The target is a methyltransferase from Lentisphaera: MAKNKQQLIDEMSQAQLQGKISAFRLSVLKQLLEIPRGRVSTYANLAKSINCRSSQAIGQALKANPWAPDVPCHRIIKSDFSIGGFFGQGSGEQITKKLNLLKNEGVFFDIQGKINEEKLIFNFDKDKS

The starting design is a minibinder of 92 residues: MTEEQIQEMAEKLKEIYQEKLNEGESEDDIAVALLEFSYDFQVAQGSSPQDAGEQAPAFIKVLFNDEEFLDFLKHLYDDEDAEEIFNAVKNQ

Backbone model:
Amino acid sequence: MAKNKQQLIDEMSQAQLQGKISAFRLSVLKQLLEIPRGRVSTYANLAKSINCRSSQAIGQALKANPWAPDVPCHRIIKSDFSIGGFFGQGSGEQITKKLNLLKNEGVFFDIQGKINEEKLIFNFDKDKS
Amino acid sequence: MTEEQIQEMAEKLKEIYQEKLNEGESEDDIAVALLEFSYDFQVAQGSSPQDAGEQAPAFIKVLFNDEEFLDFLKHLYDDEDAEEIFNAVKNQ
Repeated sequence: MAKNKQQLIDEMSQAQLQGKISAFRLSVLKQLLEIPRGRVSTYANLAKSINCRSSQAIGQALKANPWAPDVPCHRIIKSDFSIGGFFGQGSGEQITKKLNLLKNEGVFFDIQGKINEEKLIFNFDKDKS
Repeated sequence: MTEEQIQEMAEKLKEIYQEKLNEGESEDDIAVALLEFSYDFQVAQGSSPQDAGEQAPAFIKVLFNDEEFLDFLKHLYDDEDAEEIFNAVKNQ
């Protein structure tokens, strides 16, 4: 059963209060809920949205997402528009899963392994909808 | 944050740094862990997520001299952002 945005926020907030995830990870995962199906954003954009600026810290926060895919960590890609990692892996089975999730949302990578449609890139400051 | 809260954070950051060094964690993983702790400590003291994110690297300076701090920041940020943050922290 699909959970709505508020149910997901409530679950993640409770997990943070119980010490199961850090306040930092909570902030990162909540921002993912702003990215619509069929859109992607970048580690840098996500970091900027919480005044963090560390793509590396964002990457670490996304490695273990118990609410995937409802909290859509698969919608985060690298600033050069290549796929990036998924659940701590940069290749193999997890990357195939990320590609399939994005493919099912209409997001395709070209033969260079890049998103080439700028309209698919969600910006947290301008594209909140 | 009060000076007492800042001192408490500094002491905990030093403990985390030493513990992770002793456990043999990579510098990249240590840098992220310190940034996460700085963020979490600030939120626990009532800071907004936005303020905590912005100020998180500044508190880590206590662990390092200037050269070491800039090298540390390069584990978290690209070089241009690391230099910007380094200069901002020095001017505080």

The site spans two stretches of the target. One runs from Ser22 to Ser27 and includes the aromatic Phe24. The other begins as a loop, Asn51 to Ser54, and continues into a helix bearing Ala57, Gln60 and Lys63. The binder lays its second helix across both, while residues further along its chain meet the loop. All structures here are computed, so every effect on binding is a prediction, not a measurement.

## Design 1: positions 40, 76 and 85

What happens when the starting binder takes p.Asp40His, p.Leu76Gln and p.Ile85Tyr together?

Prediction: The edits are expected to reduce affinity greatly. In the parent sequence, Asp40 hydrogen-bonds to the backbone of target Ala23 and Phe24, the Leu76 backbone bonds to target Ser54, and Ile85 rests against target Arg53. The variant cannot be placed reliably, and no single edit can be blamed. The parent sequence stays.

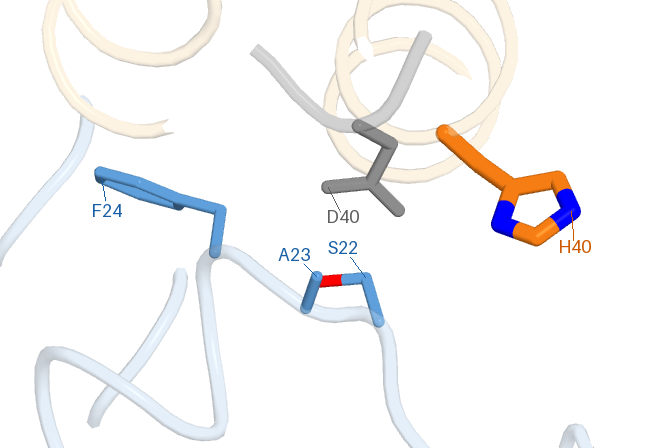
The p.Asp40His edit, with the old side chain gray, the new one orange, and target Ser22, Ala23 and Phe24 blue. Each close-up shows one of several predicted models, with close polar atoms joined by dashes; the discussion ignores those that don't recur across predictions.

## Design 2: position 32

How does p.Val32Thr, in the binder's second helix, fare?

Prediction: It is expected to hurt, and valine stays. Valine touches target Gln56, Ala57 and Gln60, whereas threonine keeps only Gln60, and binder Asp29 loses its hydrogen bond to that residue. The two side chains are similar in size, so the hydroxyl probably suits this surface less than a methyl does.

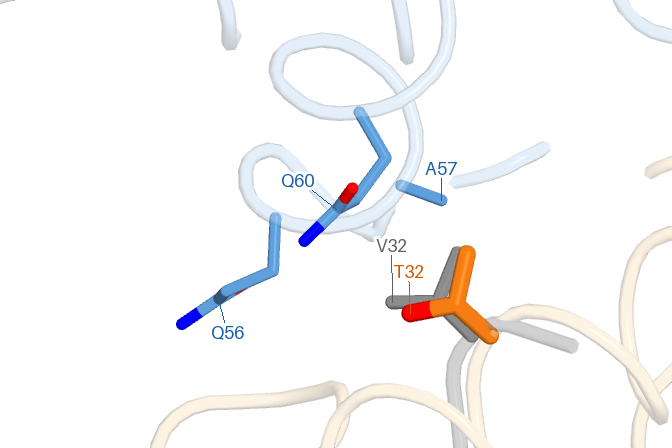
The p.Val32Thr edit beside target Gln56, Ala57 and Gln60.

## Design 3: position 21

What does p.Leu21Lys do in the binder's first helix?

Prediction: The predicted effect is neutral. Neither leucine nor lysine makes lasting contact with the target, which may be why the added charge is tolerated. The edit is not kept.

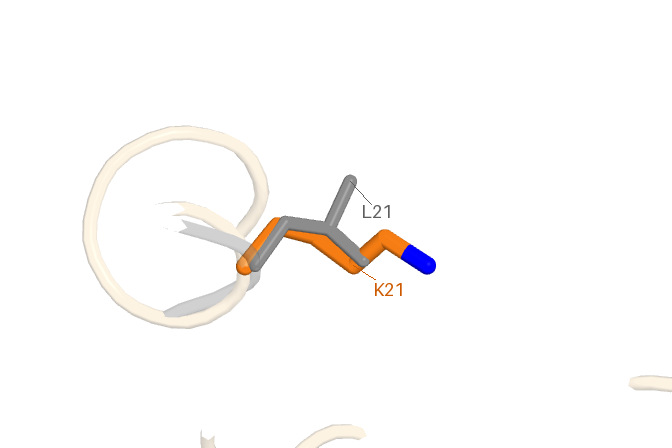
The p.Leu21Lys edit, with no target residue near enough to draw.

## Design 4: position 35

What comes of adding a ring to the second helix with p.Leu35Phe?

Prediction: It is expected to enhance affinity. Leucine only grazes target Cys52, Ser54 and Ala57, while phenylalanine packs against target Phe24 and Ala57, plausibly filling spare room. Binder Glu36 also gains a salt bridge to target Arg25, although binder Val43 leaves target Ala23. This design becomes the parent sequence.

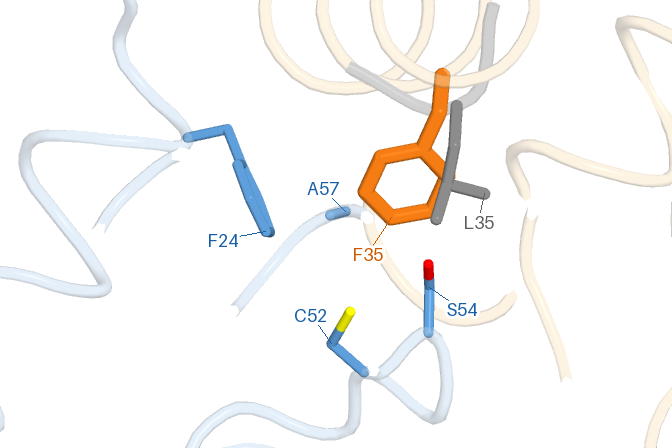
The p.Leu35Phe edit among target Phe24, Cys52, Ser54 and Ala57.

## Design 5: positions 36, 40 and 77

How does the complex respond to p.Glu36Asp, p.Asp40Ala and p.Tyr77Trp?

Prediction: They are predicted to destabilize it severely, and are dropped. Binder Glu36 normally reaches target Ser22, Phe24 and Arg25, Asp40 bonds to the target backbone, and Tyr77 lies against target Arg53 and Ser54. No dependable arrangement emerges. Shortening one acid and removing another could undo the polar contacts, but the bulkier tryptophan may also contribute.

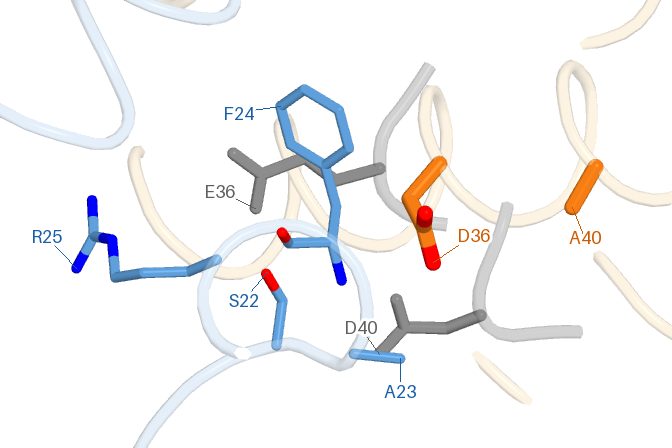
The p.Glu36Asp and p.Asp40Ala edits facing target Ser22 through Arg25.

## Design 6: position 50

Does p.Gln50Met, in the binder's third helix, change anything?

Prediction: Affinity is expected to stay about the same. Both side chains lie against target Asn51, suggesting that this contact does not need glutamine's amide. The parent sequence retains Gln50.

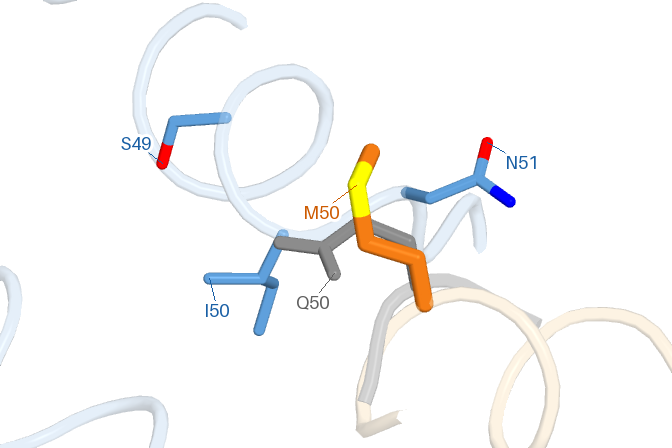
The p.Gln50Met edit near target Ser49, Ile50 and Asn51.

## Design 7: position 21

What does p.Leu21Lys do now that the binder carries Phe35?

Prediction: Again, no appreciable change is predicted. Position 21 remains away from the target with either side chain, and leucine stays.

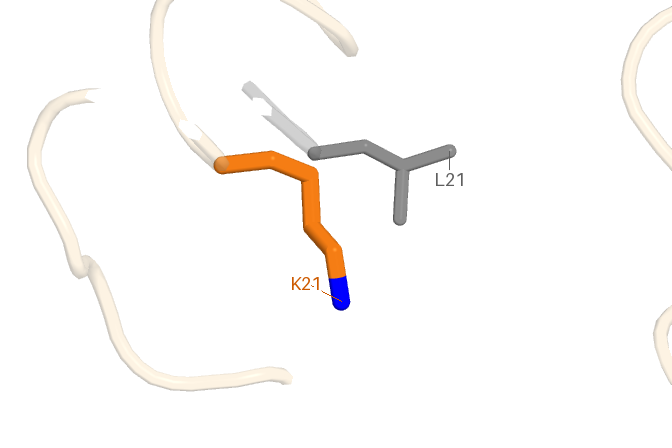
The p.Leu21Lys edit, too far from the target for any of its residues to appear.

## Design 8: position 35

What follows from p.Phe35Ala?

Prediction: The predicted effect is strongly negative. The ring that meets target Phe24 and Ala57 is gone, and the binder has no well-defined position. Phenylalanine outranks leucine and far outranks alanine, which suggests that this spot rewards hydrophobic bulk. Phe35 remains.

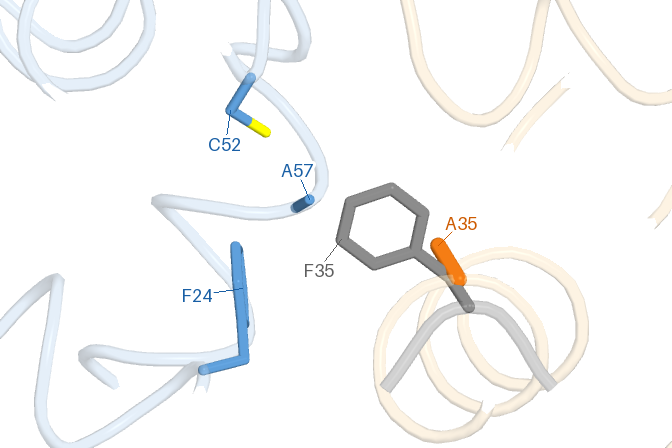
The p.Phe35Ala edit with target Phe24, Cys52 and Ala57.

## Design 9: positions 36, 39 and 54

Where do p.Glu36Asp, p.Tyr39Phe and p.Glu54Gln take the binder?

Prediction: Together they are expected to hurt badly, and none is kept. In the parent sequence, Glu36 pairs with target Arg25, Tyr39 covers target Ala23 and Phe24, and Glu54 has no persistent partner. The variant gives no trustworthy complex. Aspartate's shorter reach is one possible cause, but these conservative edits are not tested separately.

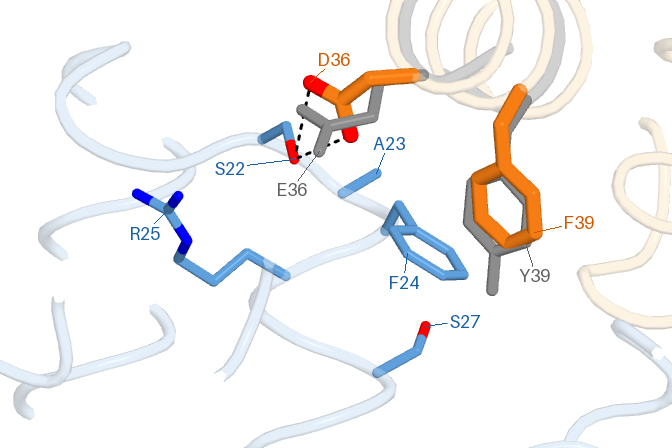
The p.Glu36Asp and p.Tyr39Phe edits beside target Ser22 through Arg25 and Ser27.

## Design 10: position 76

What about exchanging isomers in the fourth helix, with p.Leu76Ile?

Prediction: It is expected to reduce affinity sharply, so leucine stays. Binder Leu76 bonds to target Ser54 through its backbone, which isoleucine shares, so that contact does not explain why the variant cannot be placed. Branching close to the backbone may disturb the helix or its packing.

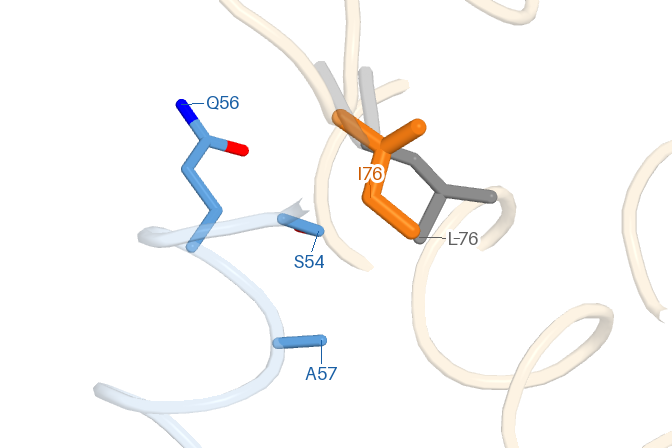
The p.Leu76Ile edit near target Ser54, Gln56 and Ala57.

## Design 11: position 84

Does p.Glu84Gln, in the binder's fifth helix, help or hurt?

Prediction: It is predicted to destabilize the complex. Glutamate forms a salt bridge with target Arg53, while neutral glutamine offers a hydrogen bond. The contact survives, so the charge itself appears to matter. Glu84 is retained.

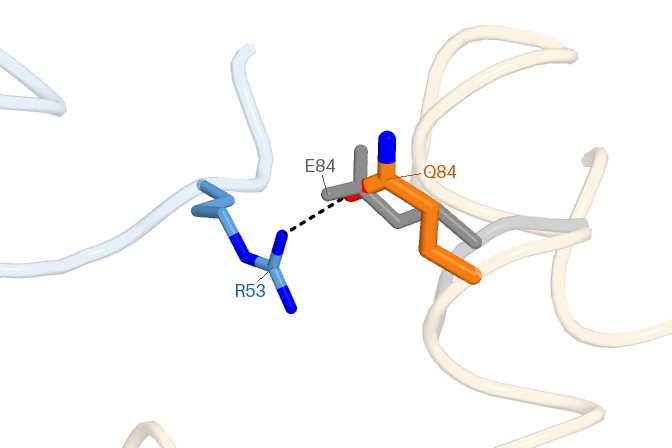
The p.Glu84Gln edit opposite target Arg53.

## Design 12: positions 49, 50 and 53

What do p.Pro49Lys, p.Gln50Met and p.Gly53Ser do together in the third helix?

Prediction: The predicted effect is positive, and all three enter the parent sequence. Binder Ser53 hydrogen-bonds to the backbone of target Asn51, where glycine has no regular contact. Met50 touches the same asparagine, as glutamine does, and Lys49, unlike proline, brushes target Ser27. Since p.Gln50Met alone is neutral, the new bond is an attractive explanation, but its effect cannot be separated from that of replacing proline.

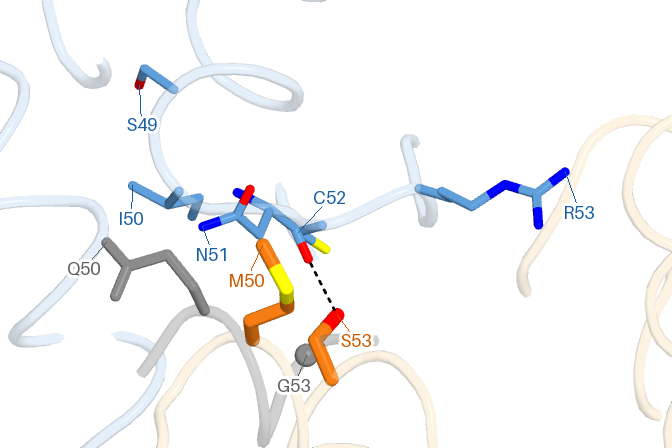
The p.Gln50Met and p.Gly53Ser edits along target Ser49 through Arg53.

## Design 13: position 39

How does the binder fare with p.Tyr39Met in its second helix?

Prediction: The edit is predicted to destabilize the complex greatly, and is discarded. Tyrosine lies on target Ala23 and Phe24, but with methionine no convincing binding arrangement appears. A flexible chain may be a poor substitute for a broad, flat ring.

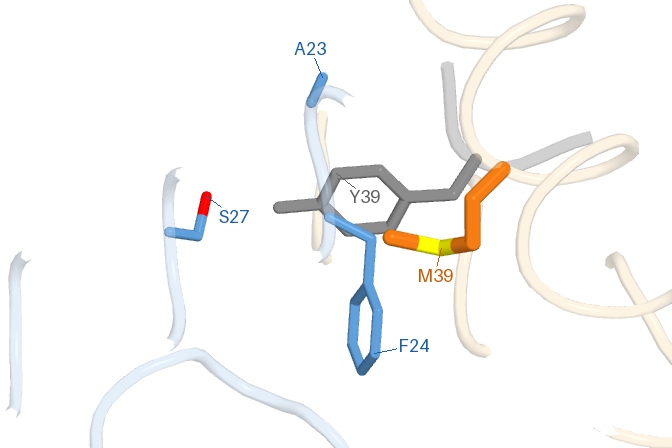
The p.Tyr39Met edit beside target Ala23, Phe24 and Ser27.

## Design 14: positions 36, 76 and 84

What is the combined effect of p.Glu36Asp, p.Leu76Gln and p.Glu84Tyr?

Prediction: A large loss of affinity is expected, so the parent sequence stands. The original residues supply salt bridges to target Arg25 and Arg53 and a backbone bond to target Ser54. The variant's placement is too uncertain to read new contacts. Every design containing Asp36 fares poorly, but always with other edits that could be responsible.

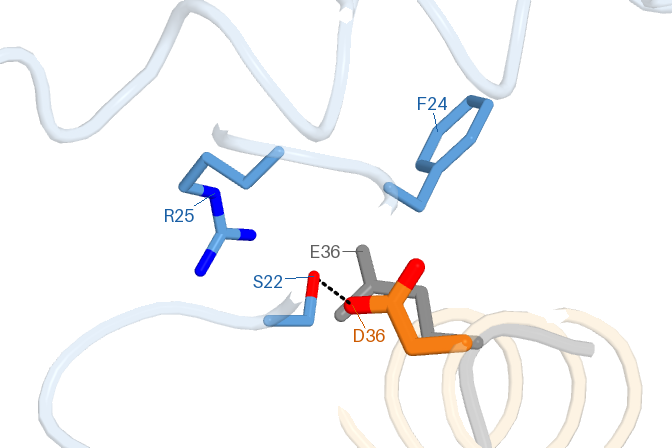
The p.Glu36Asp edit with target Ser22, Phe24 and Arg25.

## Design 15: position 39

What happens with a different ring, through p.Tyr39His?

Prediction: The predicted effect is negative, and tyrosine stays. Histidine still meets target Ala23 and Phe24, but binder Ser53 loses its bond to target Asn51. The setback is milder than with methionine, suggesting that a smaller, more polar ring does part of tyrosine's job.

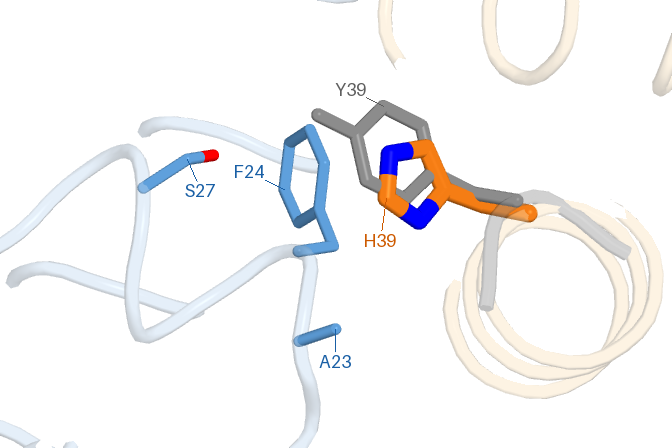
The p.Tyr39His edit near target Ala23, Phe24 and Ser27.

## Design 16: position 32

What does a larger side chain do in the second helix, as in p.Val32Tyr?

Prediction: It is predicted to stabilize the complex, and joins the parent sequence. Tyrosine keeps valine's contacts with target Ala57 and Gln60, gives up Gln56, and reaches Phe24 and Ala61. Binder Asp29 gains a salt bridge to target Lys63. Some packing is lost, between binder Phe35 and target Cys52 and between binder Glu36 and target Phe24 and Arg25. Bridging both stretches of the site with one ring seems to outweigh that cost.

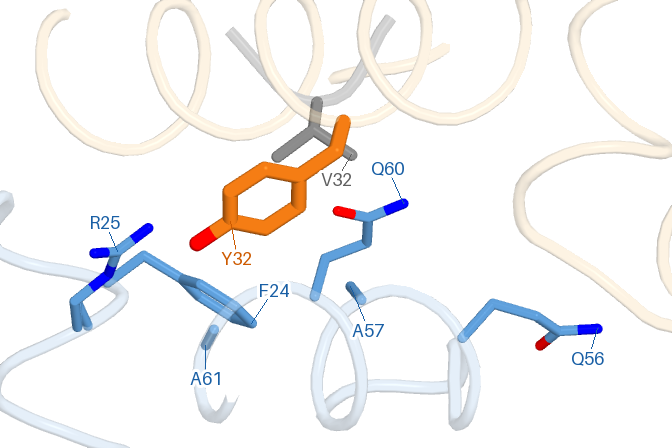
The p.Val32Tyr edit among target Phe24, Ala57, Gln60, Ala61 and their neighbors.

## Design 17: position 77

How does p.Tyr77Asn, in the loop after the binder's fourth helix, turn out?

Prediction: It is expected to hurt severely, and is not adopted. Tyrosine rests against target Arg53 and Ser54, whereas the asparagine variant finds no clear placement. A short amide probably cannot replace the surface that a ring offers to arginine.

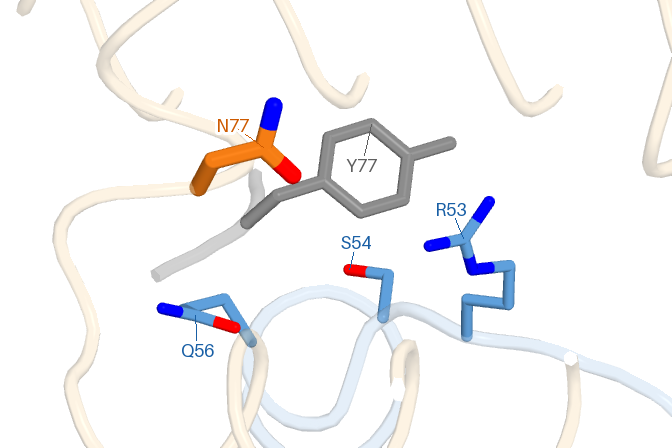
The p.Tyr77Asn edit laid onto the parent sequence's pose, with target Arg53, Ser54 and Gln56.

## Design 18: positions 32, 76 and 84

What results from p.Tyr32Asn, p.Leu76Ala and p.Glu84Asn?

Prediction: They are expected to reduce affinity steeply, and the parent sequence is unchanged. The edits remove the ring spanning target Phe24 and Ala61, trim the residue bonded to target Ser54, and neutralize a partner of target Arg53. Any of these could contribute, and the modelled complex is too uncertain to tell them apart.

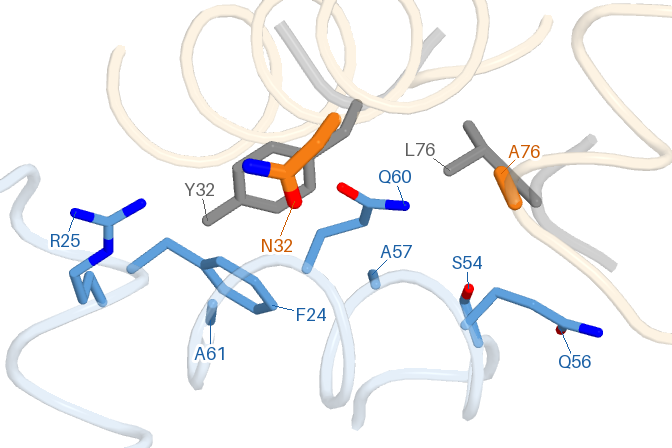
The p.Tyr32Asn and p.Leu76Ala edits with target residues including Phe24, Ser54, Ala57 and Gln60.

## What the predictions favor

The best design carries p.Val32Tyr, p.Leu35Phe, p.Pro49Lys, p.Gln50Met and p.Gly53Ser. Its interface is modelled with confidence, and it is predicted to bind far better than the start.

Its sequence is: MTEEQIQEMAEKLKEIYQEKLNEGESEDDIAYALFEFSYDFQVAQGSSKMDASEQAPAFIKVLFNDEEFLDFLKHLYDDEDAEEIFNAVKNQ

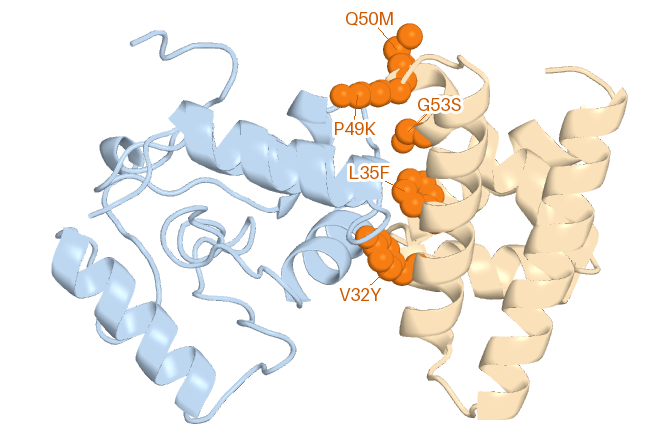
The whole final complex, with the target pale blue, the binder pale orange, and side chains that differ from the start as orange spheres.

The predictions favor aromatic side chains at binder positions 32, 35 and 39, gathered around target Phe24. Tyr32 and Phe35 also cover target Ala57, and Tyr39 covers target Ala23. The small alanines plausibly leave room for these rings.

Acidic residues surround this core. Binder Asp29 pairs with target Lys63, Glu36 with target Arg25, and Asp40 with the backbone of target Ala23 and Phe24, although none of the three is edited alone. At the target loop, Arg53 takes salt bridges from binder Asp81 and Glu84 and packing from binder Tyr77 and Ile85. Binder Leu76 holds target Ser54 through its backbone, and the small, polar binder Ser53 bonds to target Asn51. Binder positions 21 and 50 tolerate the alternatives tried.

The predictions argue against a small polar residue at 32, less bulk at 35, methionine or histidine at 39, and losing the ring at 77 or the charge at 84. They also counsel care with conservative edits, since even isoleucine in place of Leu76 is expected to be very costly.